# Substitutions in a nanobody designed against archaeal eS24

The target was eS24, a protein of the small ribosomal subunit, from a Micrarchaeota archaeon. The site spanned strand residues near its N-terminus, a helix end with the following loop, and a later strand with the residue just beyond it.

Target sequence: MEFKIIEKKENALLERTEVKAEISFSAATPSTKEMRDTIVQKLGCNPDLMVISKAEPRFGQKAMTVRAHIYKAPEQLKRVEEAHVLKSNGVGQQAPKEEAPAEEKKE

Starting nanobody (VHH, 117 residues): QVQLVESGGGLVQSGDSLRLSCTASGRTFGLSFMGWYRQAPGKRRELVADITMYGDTIYADSVKGRFTISRDNTKDTVYLQMNSLKPEDTAVYYCNAGNLMYYLSYWGKGTQVTVSS

Computed backbone of the complex, before any changes:
Amino acid sequence: MEFKIIEKKENALLERTEVKAEISFSAATPSTKEMRDTIVQKLGCNPDLMVISKAEPRFGQKAMTVRAHIYKAPEQLKRVEEAHVLKSNGVGQQAPKEEAPAEEKKE
Amino acid sequence: QVQLVESGGGLVQSGDSLRLSCTASGRTFGLSFMGWYRQAPGKRRELVADITMYGDTIYADSVKGRFTISRDNTKDTVYLQMNSLKPEDTAVYYCNAGNLMYYLSYWGKGTQVTVSS
């Protein structure tokens, strides 16, 4: 899997860094997790503050054009990003509410 | 607490080459990126080139094929080789470096590059 940064822009009003990149692959289309891991590794950013806001396959090629946002703080990420983006990236979500205790009782 | 010092700017003629360098000093805790921006009079500051600590590069379309960015991580230094300079490349060039893990970014004071026709 190859990674190429196409654009990088600082957005001071939203307190985030915006990155456009191309991810090229030779096998199956990478999962969201795989793309996130690659971006985090290559940029050296905090995975809890990075989201892929848009990912589009390039027609006729084994490549994805991705747009990522890296936020300064978790408060800013939660305030600015859409809930569906946070959910798809597994970031800023609260743990699922547990129902009444379902712990197995000791016999 | 990181300082960036640029060097290598100057006045040259169209078609000439220049090499900019920028050295980071202070508490450099692994600079995940280093790069160059420029600002011409009456224009917004724009990215020229950026390089990650793993050697991944980005170039503005206007400089592709003419400029080459590189870095020496042992010296915390980034270089910009500017070939085939054009009057449109005239600008103040700013070094930019930082660490995206902690959302830290530092800027140099800038160095003037002037390309006469």
């Amino acid at each position: 899997m190859e990674f190429k940064i196409i654009e990088k822009k600082e957005n001071a009003l939203l307190e985030r860094t915006e990155v456009k990149a191309e991810i090229s692959f030779s096998a199956a289309t990478p999962s969201t997790k795989e793309m996130r891991d690659t971006i985090v590794q290559k940029l050296g950013c905090n995975p809890d503050l990075m989201v892929i806001s848009k990912a589009e396959p390039r027609f006729g090629q084994k490549a994805m054009t991705v747009r990522a946002h890296i936020y300064k703080a978790p408060e800013q990420l939660k305030r600015v990003e859409e809930a569906h983006v946070l959910k798809s990236n597994g970031v800023g979500q609260q743990a699922p509410k547990e129902e009444a205790p379902a712990e197995e009782k000791k016999e | 607490q990181v300082q960036l010092v640029e060097s290598g700017g100057g006045l040259v003629q169209s078609g000439d080459s220049l090499r900019l360098s920028c050295t980071a000093s202070g508490r450099t805790f692994g600079l995940s990126f280093m790069g160059w921006y420029r600002q011409a009079p009456g224009k917004r500051r724009e990215l020229v080139a950026d390089i990650t600590m793993y050697g991944d590069t980005i170039y503005a379309d206007s400089v592709k094929g003419r400029f080459t960015i590189s870095r020496d991580n042992t010296k915390d230094t980034v270089y910009l080789q500017m070939n085939s300079l054009k009057p449109e490349d005239t600008a103040v060039y700013y070094c930019n470096a930082g660490n995206l893990m902690y959302y830290l970014s530092y800027w140099g004071k800038g160095t003037q590059v002037t390309v006469s026709s």

Numbering is sequential along each chain, without an antibody scheme. All structures and rankings here were computed, and no affinity was measured.

In the starting model, the binder's CDR2 formed salt bridges from D50 to target K8 and from D56 to target K42. Its Y54 also lay against K42, and I58 covered target I5, I6 and E7. In CDR3, L100 and M101 met the target's G44–N46 loop, while Y103 reached target E10, R16, T17 and I70–K72. Each round tested a binder substitution against the parent sequence, the best design up to that point.

## Round 1

S32->D in CDR1 ranked far worse. Serine had grazed target L43 and G44, whereas aspartate grazed only G44. Binder S105 gained a hydrogen bond to target E10, but Y103 lost its own, and I58 left target I6. A carboxylate may be poorly tolerated beside the backbone carbonyls at a helix end.

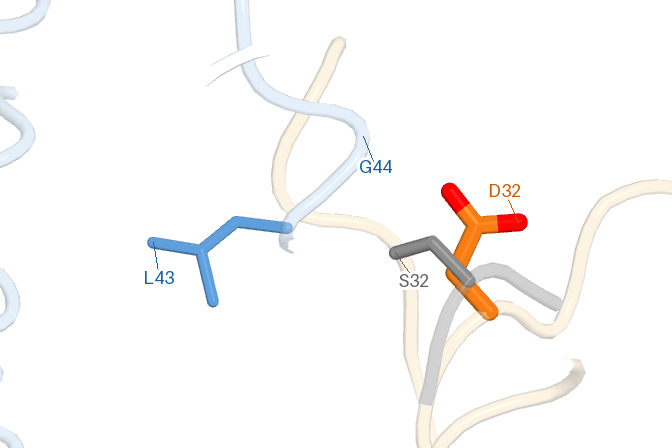
S32->D near target L43 and G44, with the old side chain gray, the new one orange and target residues blue. In every panel, a dashed line is a polar contact in that particular model; some don't hold up in repeat predictions, and the text doesn't count them.

## Round 2

Y103->S in CDR3 was predicted to diminish binding sharply. Tyrosine had hydrogen-bonded to target E10, T17 and the R16 and T17 backbone, while packing against R16, I70, Y71 and K72. Serine managed only a hydrogen bond to the Y71 backbone and contact with K72, presumably being too short to span the site. New packing between binder D50 and target K8 did not compensate.

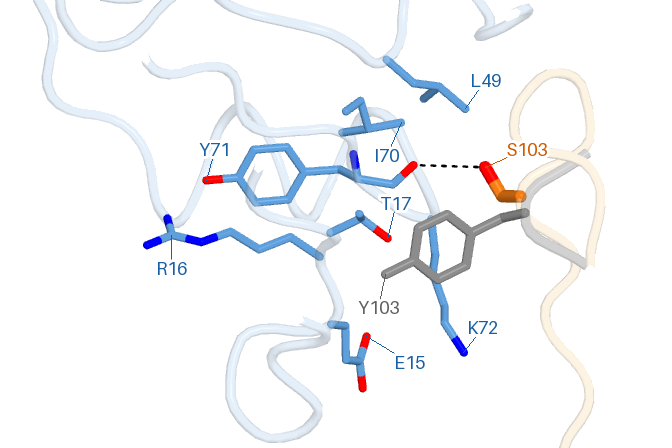
Y103->S with target E15–T17, L49 and I70–K72.

## Round 3

With M101->Y in CDR3, the design ranked better and became the parent sequence. Both residues made a main-chain hydrogen bond with target G44 and rested against C45 and N46, although tyrosine no longer packed against G44. The contacts alone did not explain the gain; a rigid ring may fit this loop better than flexible methionine.

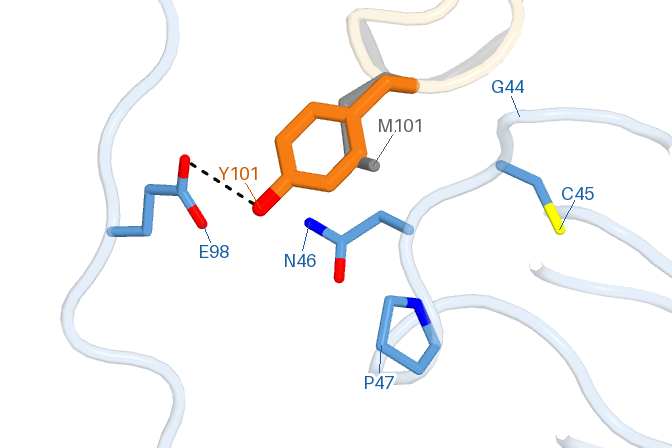
M101->Y beside target G44–P47 and E98, with the old binder overlaid on the new pose.

## Round 4

M53->Q left the ranking essentially unchanged and was not kept. Neither side chain at this CDR2 position engaged the target consistently, which probably explains why a more polar residue mattered little.

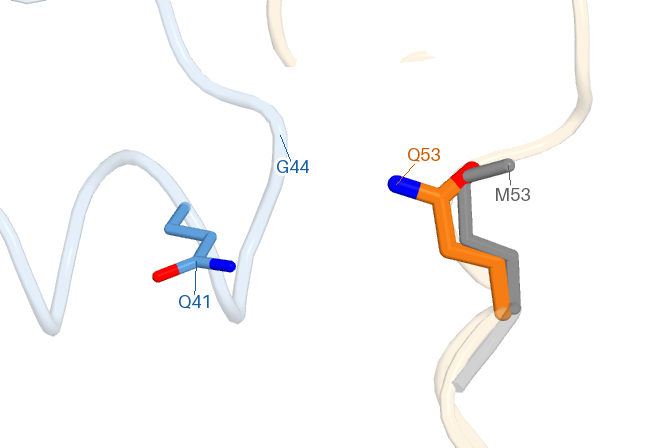
M53->Q with target Q41 and G44.

## Round 5

The CDR1 substitution F29->S ranked level with the parent sequence, which was retained. Phenylalanine had no lasting contact with the target, and serine added none.

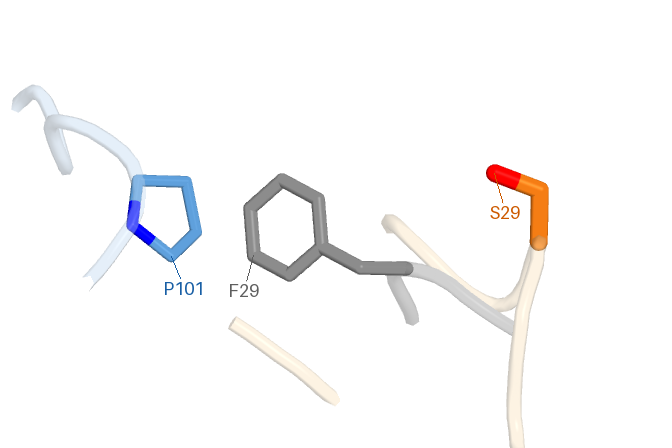
F29->S with target P101.

## Round 6

N99->T in CDR3 ranked far worse. Both residues only brushed target G44, yet binder I58 lost its packing against target I6. The local contacts offered no explanation, though β-branched threonine may have altered the shape of CDR3 and hence the seating of the binder.

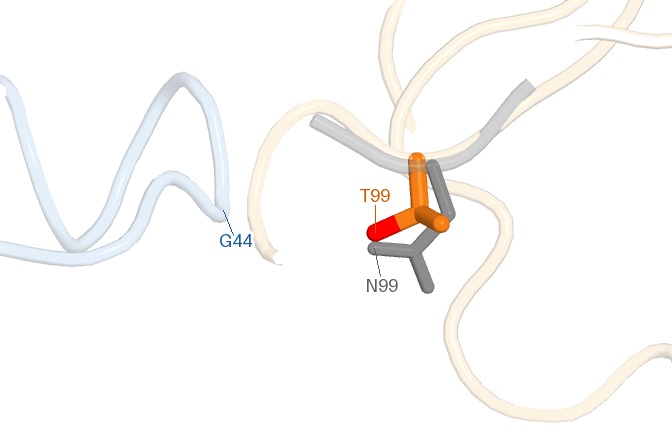
N99->T near target G44.

## Round 7

A large drop in predicted binding followed D50->L in CDR2. Aspartate had formed a salt bridge with target K8, whereas the leucine variant could not be placed reliably on the target. Leucine is similar in size but uncharged, so the lysine probably needed its acidic partner.

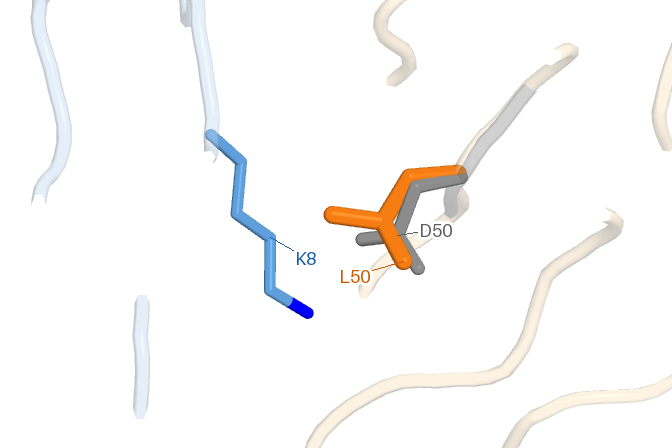
D50->L with target K8, the variant overlaid on the earlier pose.

## Round 8

I58->A, also in CDR2, ranked far worse. Isoleucine had lain along target I5, I6 and E7, and with alanine no dependable arrangement of the complex emerged. A methyl group was likely too small to cover this partly hydrophobic strand.

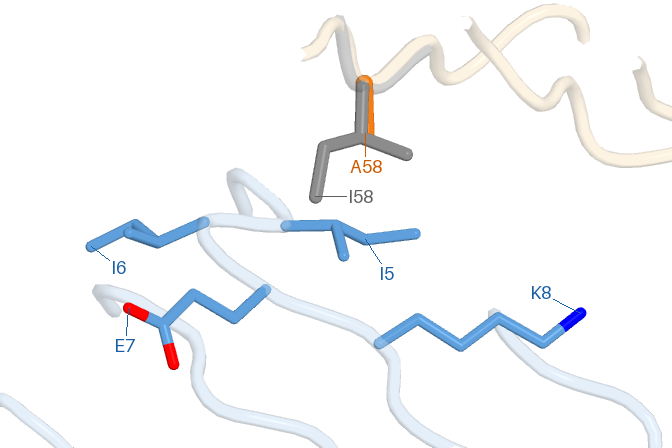
I58->A with target I5–K8, the variant superposed on the earlier pose.

## Round 9

Y103->R was predicted to diminish binding greatly, and the binder's position became uncertain. Arginine is long and can donate hydrogen bonds, but it apparently could not replace the phenol ring. Its charge may also have been unfavorable near target R16 and K72.

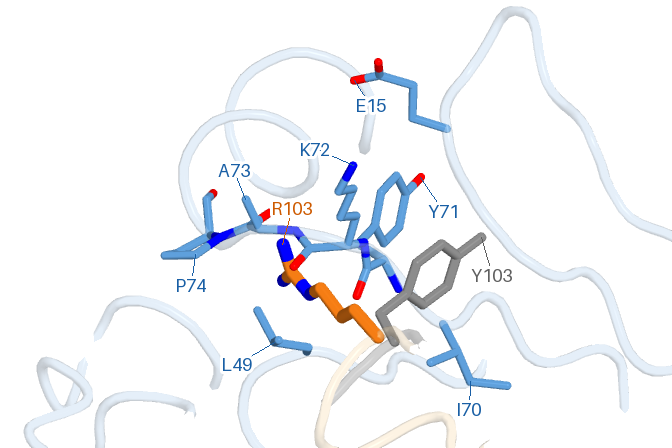
Y103->R with target E15, L49 and I70–P74, the variant overlaid on the earlier pose.

## Round 10

The CDR3 variant Y102->R ranked worse. Neither residue held a steady contact with the target, but the interface shifted elsewhere. Binder F33 gained packing against target I5, K8 and L43, while D56 lost its salt bridge to target K42 and Y103 its hydrogen bond to target T17. The effect therefore seemed indirect, perhaps acting through loop conformation.

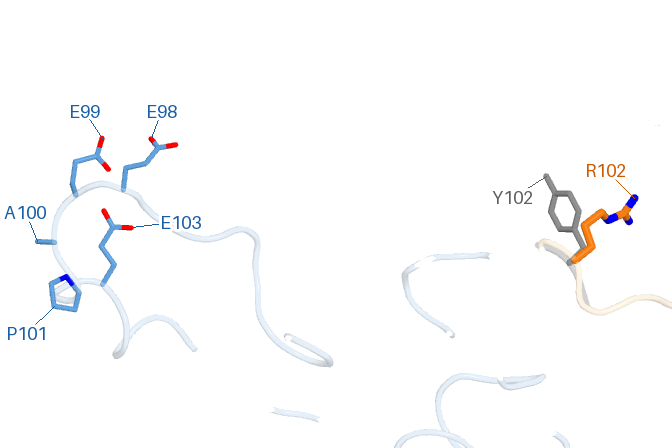
Y102->R with target E98–P101 and E103.

## Round 11

Y101->H made no appreciable difference to the ranking, so tyrosine stayed. Histidine preserved the main-chain hydrogen bond with target G44 and the packing against C45 and N46. This suggested that a flat ring was sufficient and the tyrosine hydroxyl dispensable.

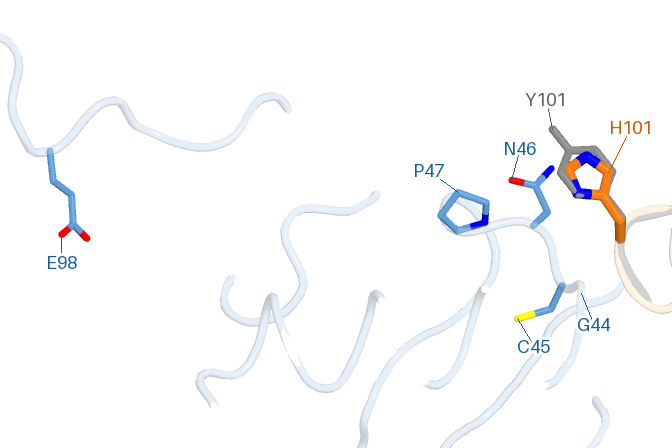
Y101->H beside target G44–P47 and E98.

## Round 12

Y103->D ranked far below the parent sequence and gave no trustworthy model of the complex. Aspartate lacks the ring that had packed against target R16 and I70–K72, and its charge could repel target E10, which tyrosine had hydrogen-bonded.

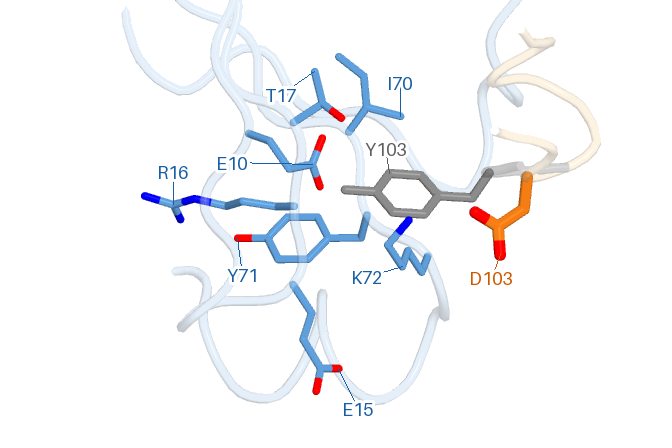
Y103->D with target E10, E15–T17 and I70–K72.

## Round 13

Predicted binding fell steeply with Y102->G. Glycine, like tyrosine, made no persistent target contact, but the adjacent binder Y103 lost its hydrogen bond to target E10. Since arginine had also disturbed Y103, the tyrosine at 102 may help hold its neighbor in place.

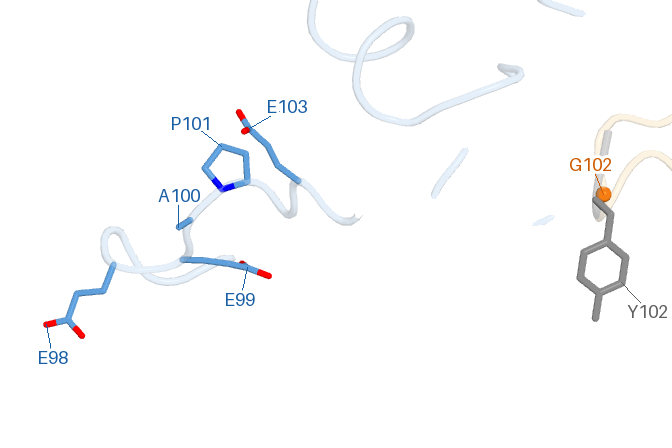
Y102->G with target E98–P101 and E103.

## Round 14

I58->L was predicted to boost binding and was carried forward alongside Y101. Leucine kept the packing against target I5, I6 and E7 and extended it to K8. It has the same volume as isoleucine but branches farther from the backbone, which may have let it reach the aliphatic part of the lysine.

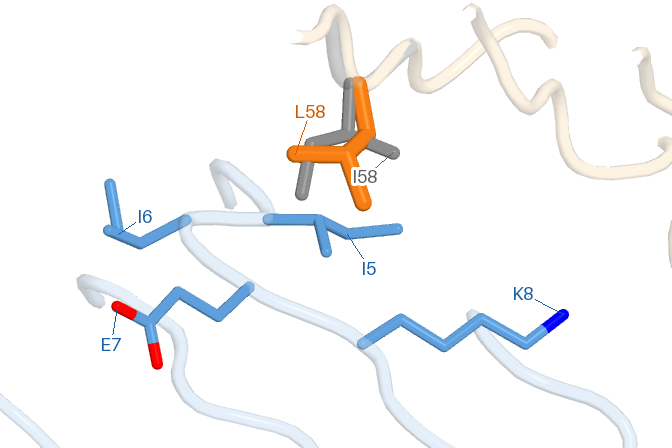
I58->L against target I5–K8.

## Round 15

Y54->R in CDR2 ranked about the same and was not adopted. Tyrosine had rested against target K42, while arginine touched both Q41 and K42, and binder D56 gained contact with target I5. The broader contact brought no predicted advantage, possibly because it placed a positive charge next to a lysine.

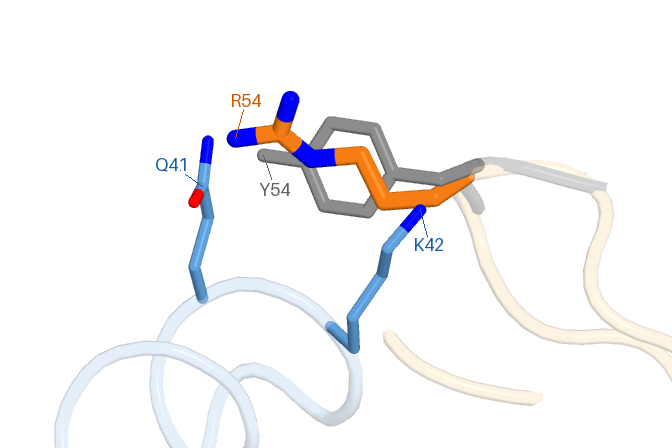
Y54->R with target Q41 and K42, the old binder overlaid on the new pose.

## Round 16

After L100->F in CDR3, the design ranked worse. In the parent sequence, leucine sat against target T17 and C45. Phenylalanine kept C45 and reached K8, L43 and I70, but lost T17. The larger ring may have crowded a space that leucine already filled well.

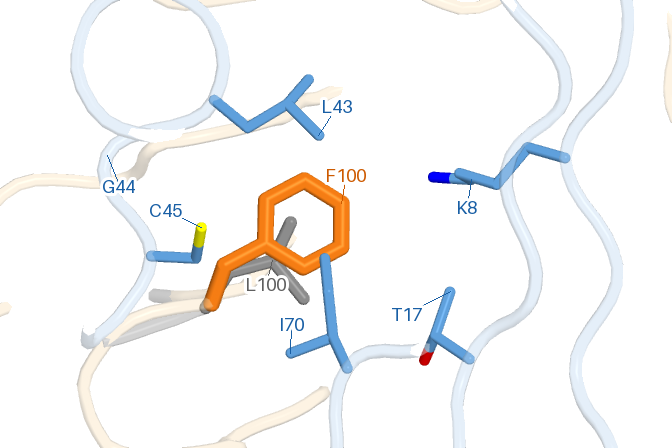
L100->F among target K8, T17, L43–C45 and I70.

## Round 17

F29->S, tested again in the parent sequence now carrying L58, had little effect on the ranking and was not kept. As in round 5, neither residue made sustained contact with the target.

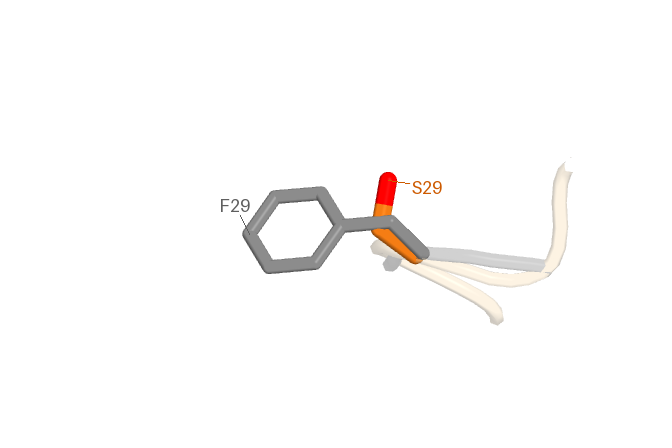
F29->S, with the old binder overlaid on the new pose and no target residue close enough to be drawn.

## Round 18

Y103->K ranked far worse, and no binding mode could be assigned with confidence. Lysine could in principle pair with target E10, but it offers no aromatic surface. As with serine, arginine and aspartate, the likely deficit was the tyrosine's combination of ring packing and a well-placed hydroxyl.

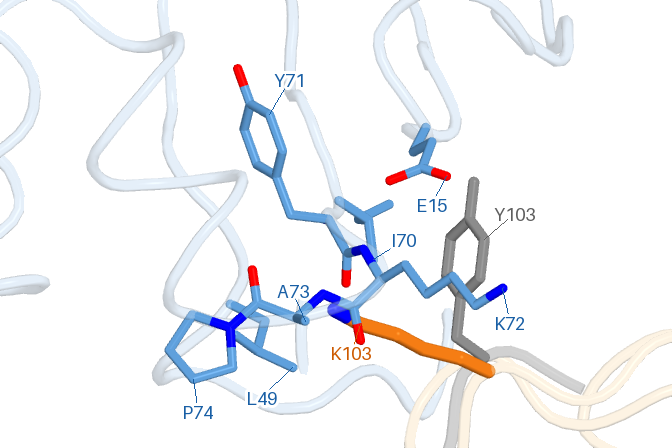
Y103->K with target E15, L49 and I70–P74, the variant superposed on the earlier pose.

## Round 19

D50->W was predicted to diminish binding severely, leaving the binder without a well-defined placement. Tryptophan removed the salt bridge to target K8 and added considerable bulk. Because the smaller leucine had fared similarly, loss of the charge pair was the simplest shared explanation.

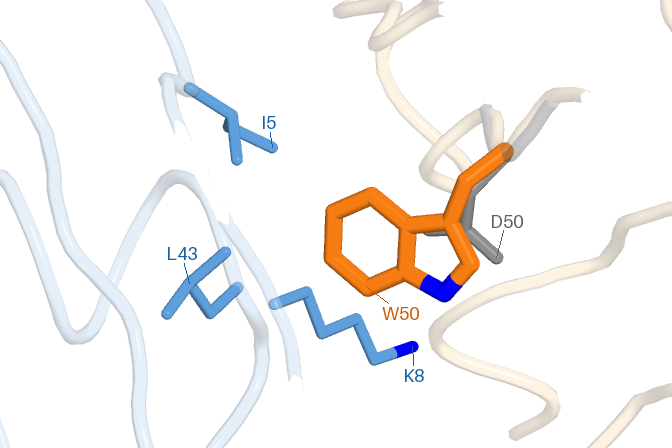
D50->W with target I5, K8 and L43, the variant overlaid on the earlier pose.

## Final design and preferences of the site

The best design carried I58->L/M101->Y and ranked far better than the starting nanobody, with a confidently predicted interface.

Final sequence: QVQLVESGGGLVQSGDSLRLSCTASGRTFGLSFMGWYRQAPGKRRELVADITMYGDTLYADSVKGRFTISRDNTKDTVYLQMNSLKPEDTAVYYCNAGNLYYYLSYWGKGTQVTVSS

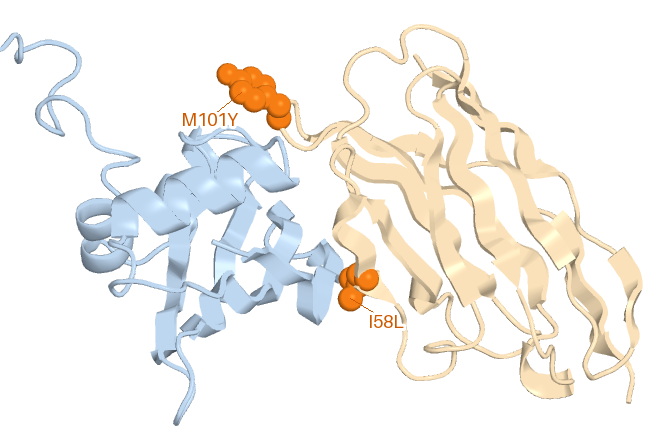
The final complex, with the target pale blue, the binder pale orange and side chains that differ from the start as orange spheres.

The predictions favored tyrosine at binder position 103, hydrogen-bonding around target E10 and T17 and packing against R16 and I70–K72. Small polar and charged replacements all ranked far worse, and other aromatics were not tested. At position 50 they favored aspartate, paired with target K8, over hydrophobic residues. Binder D56 supplied a further salt bridge, to target K42, but was never varied.

Nonpolar packing depended on fit. Along target I5–K8, position 58 did best with leucine, less well with isoleucine and poorly with alanine. Against target T17 and C45, position 100 preferred leucine to the bulkier phenylalanine. Position 101 favored a ring, tyrosine or histidine, over target C45 and N46, with its backbone bonded to G44.

The predictions also favored preserving binder residues with little direct contact: S32, which hydrogen-bonded to the target's L43 backbone in the final model, N99 and Y102. Positions 29, 53 and 54 tolerated the substitutions tried, without benefit. The changes to avoid were those that removed the Y103 ring or the D50 charge, shrank position 58, enlarged position 100, put an acid at 32 or disturbed the residues that appeared to support CDR3.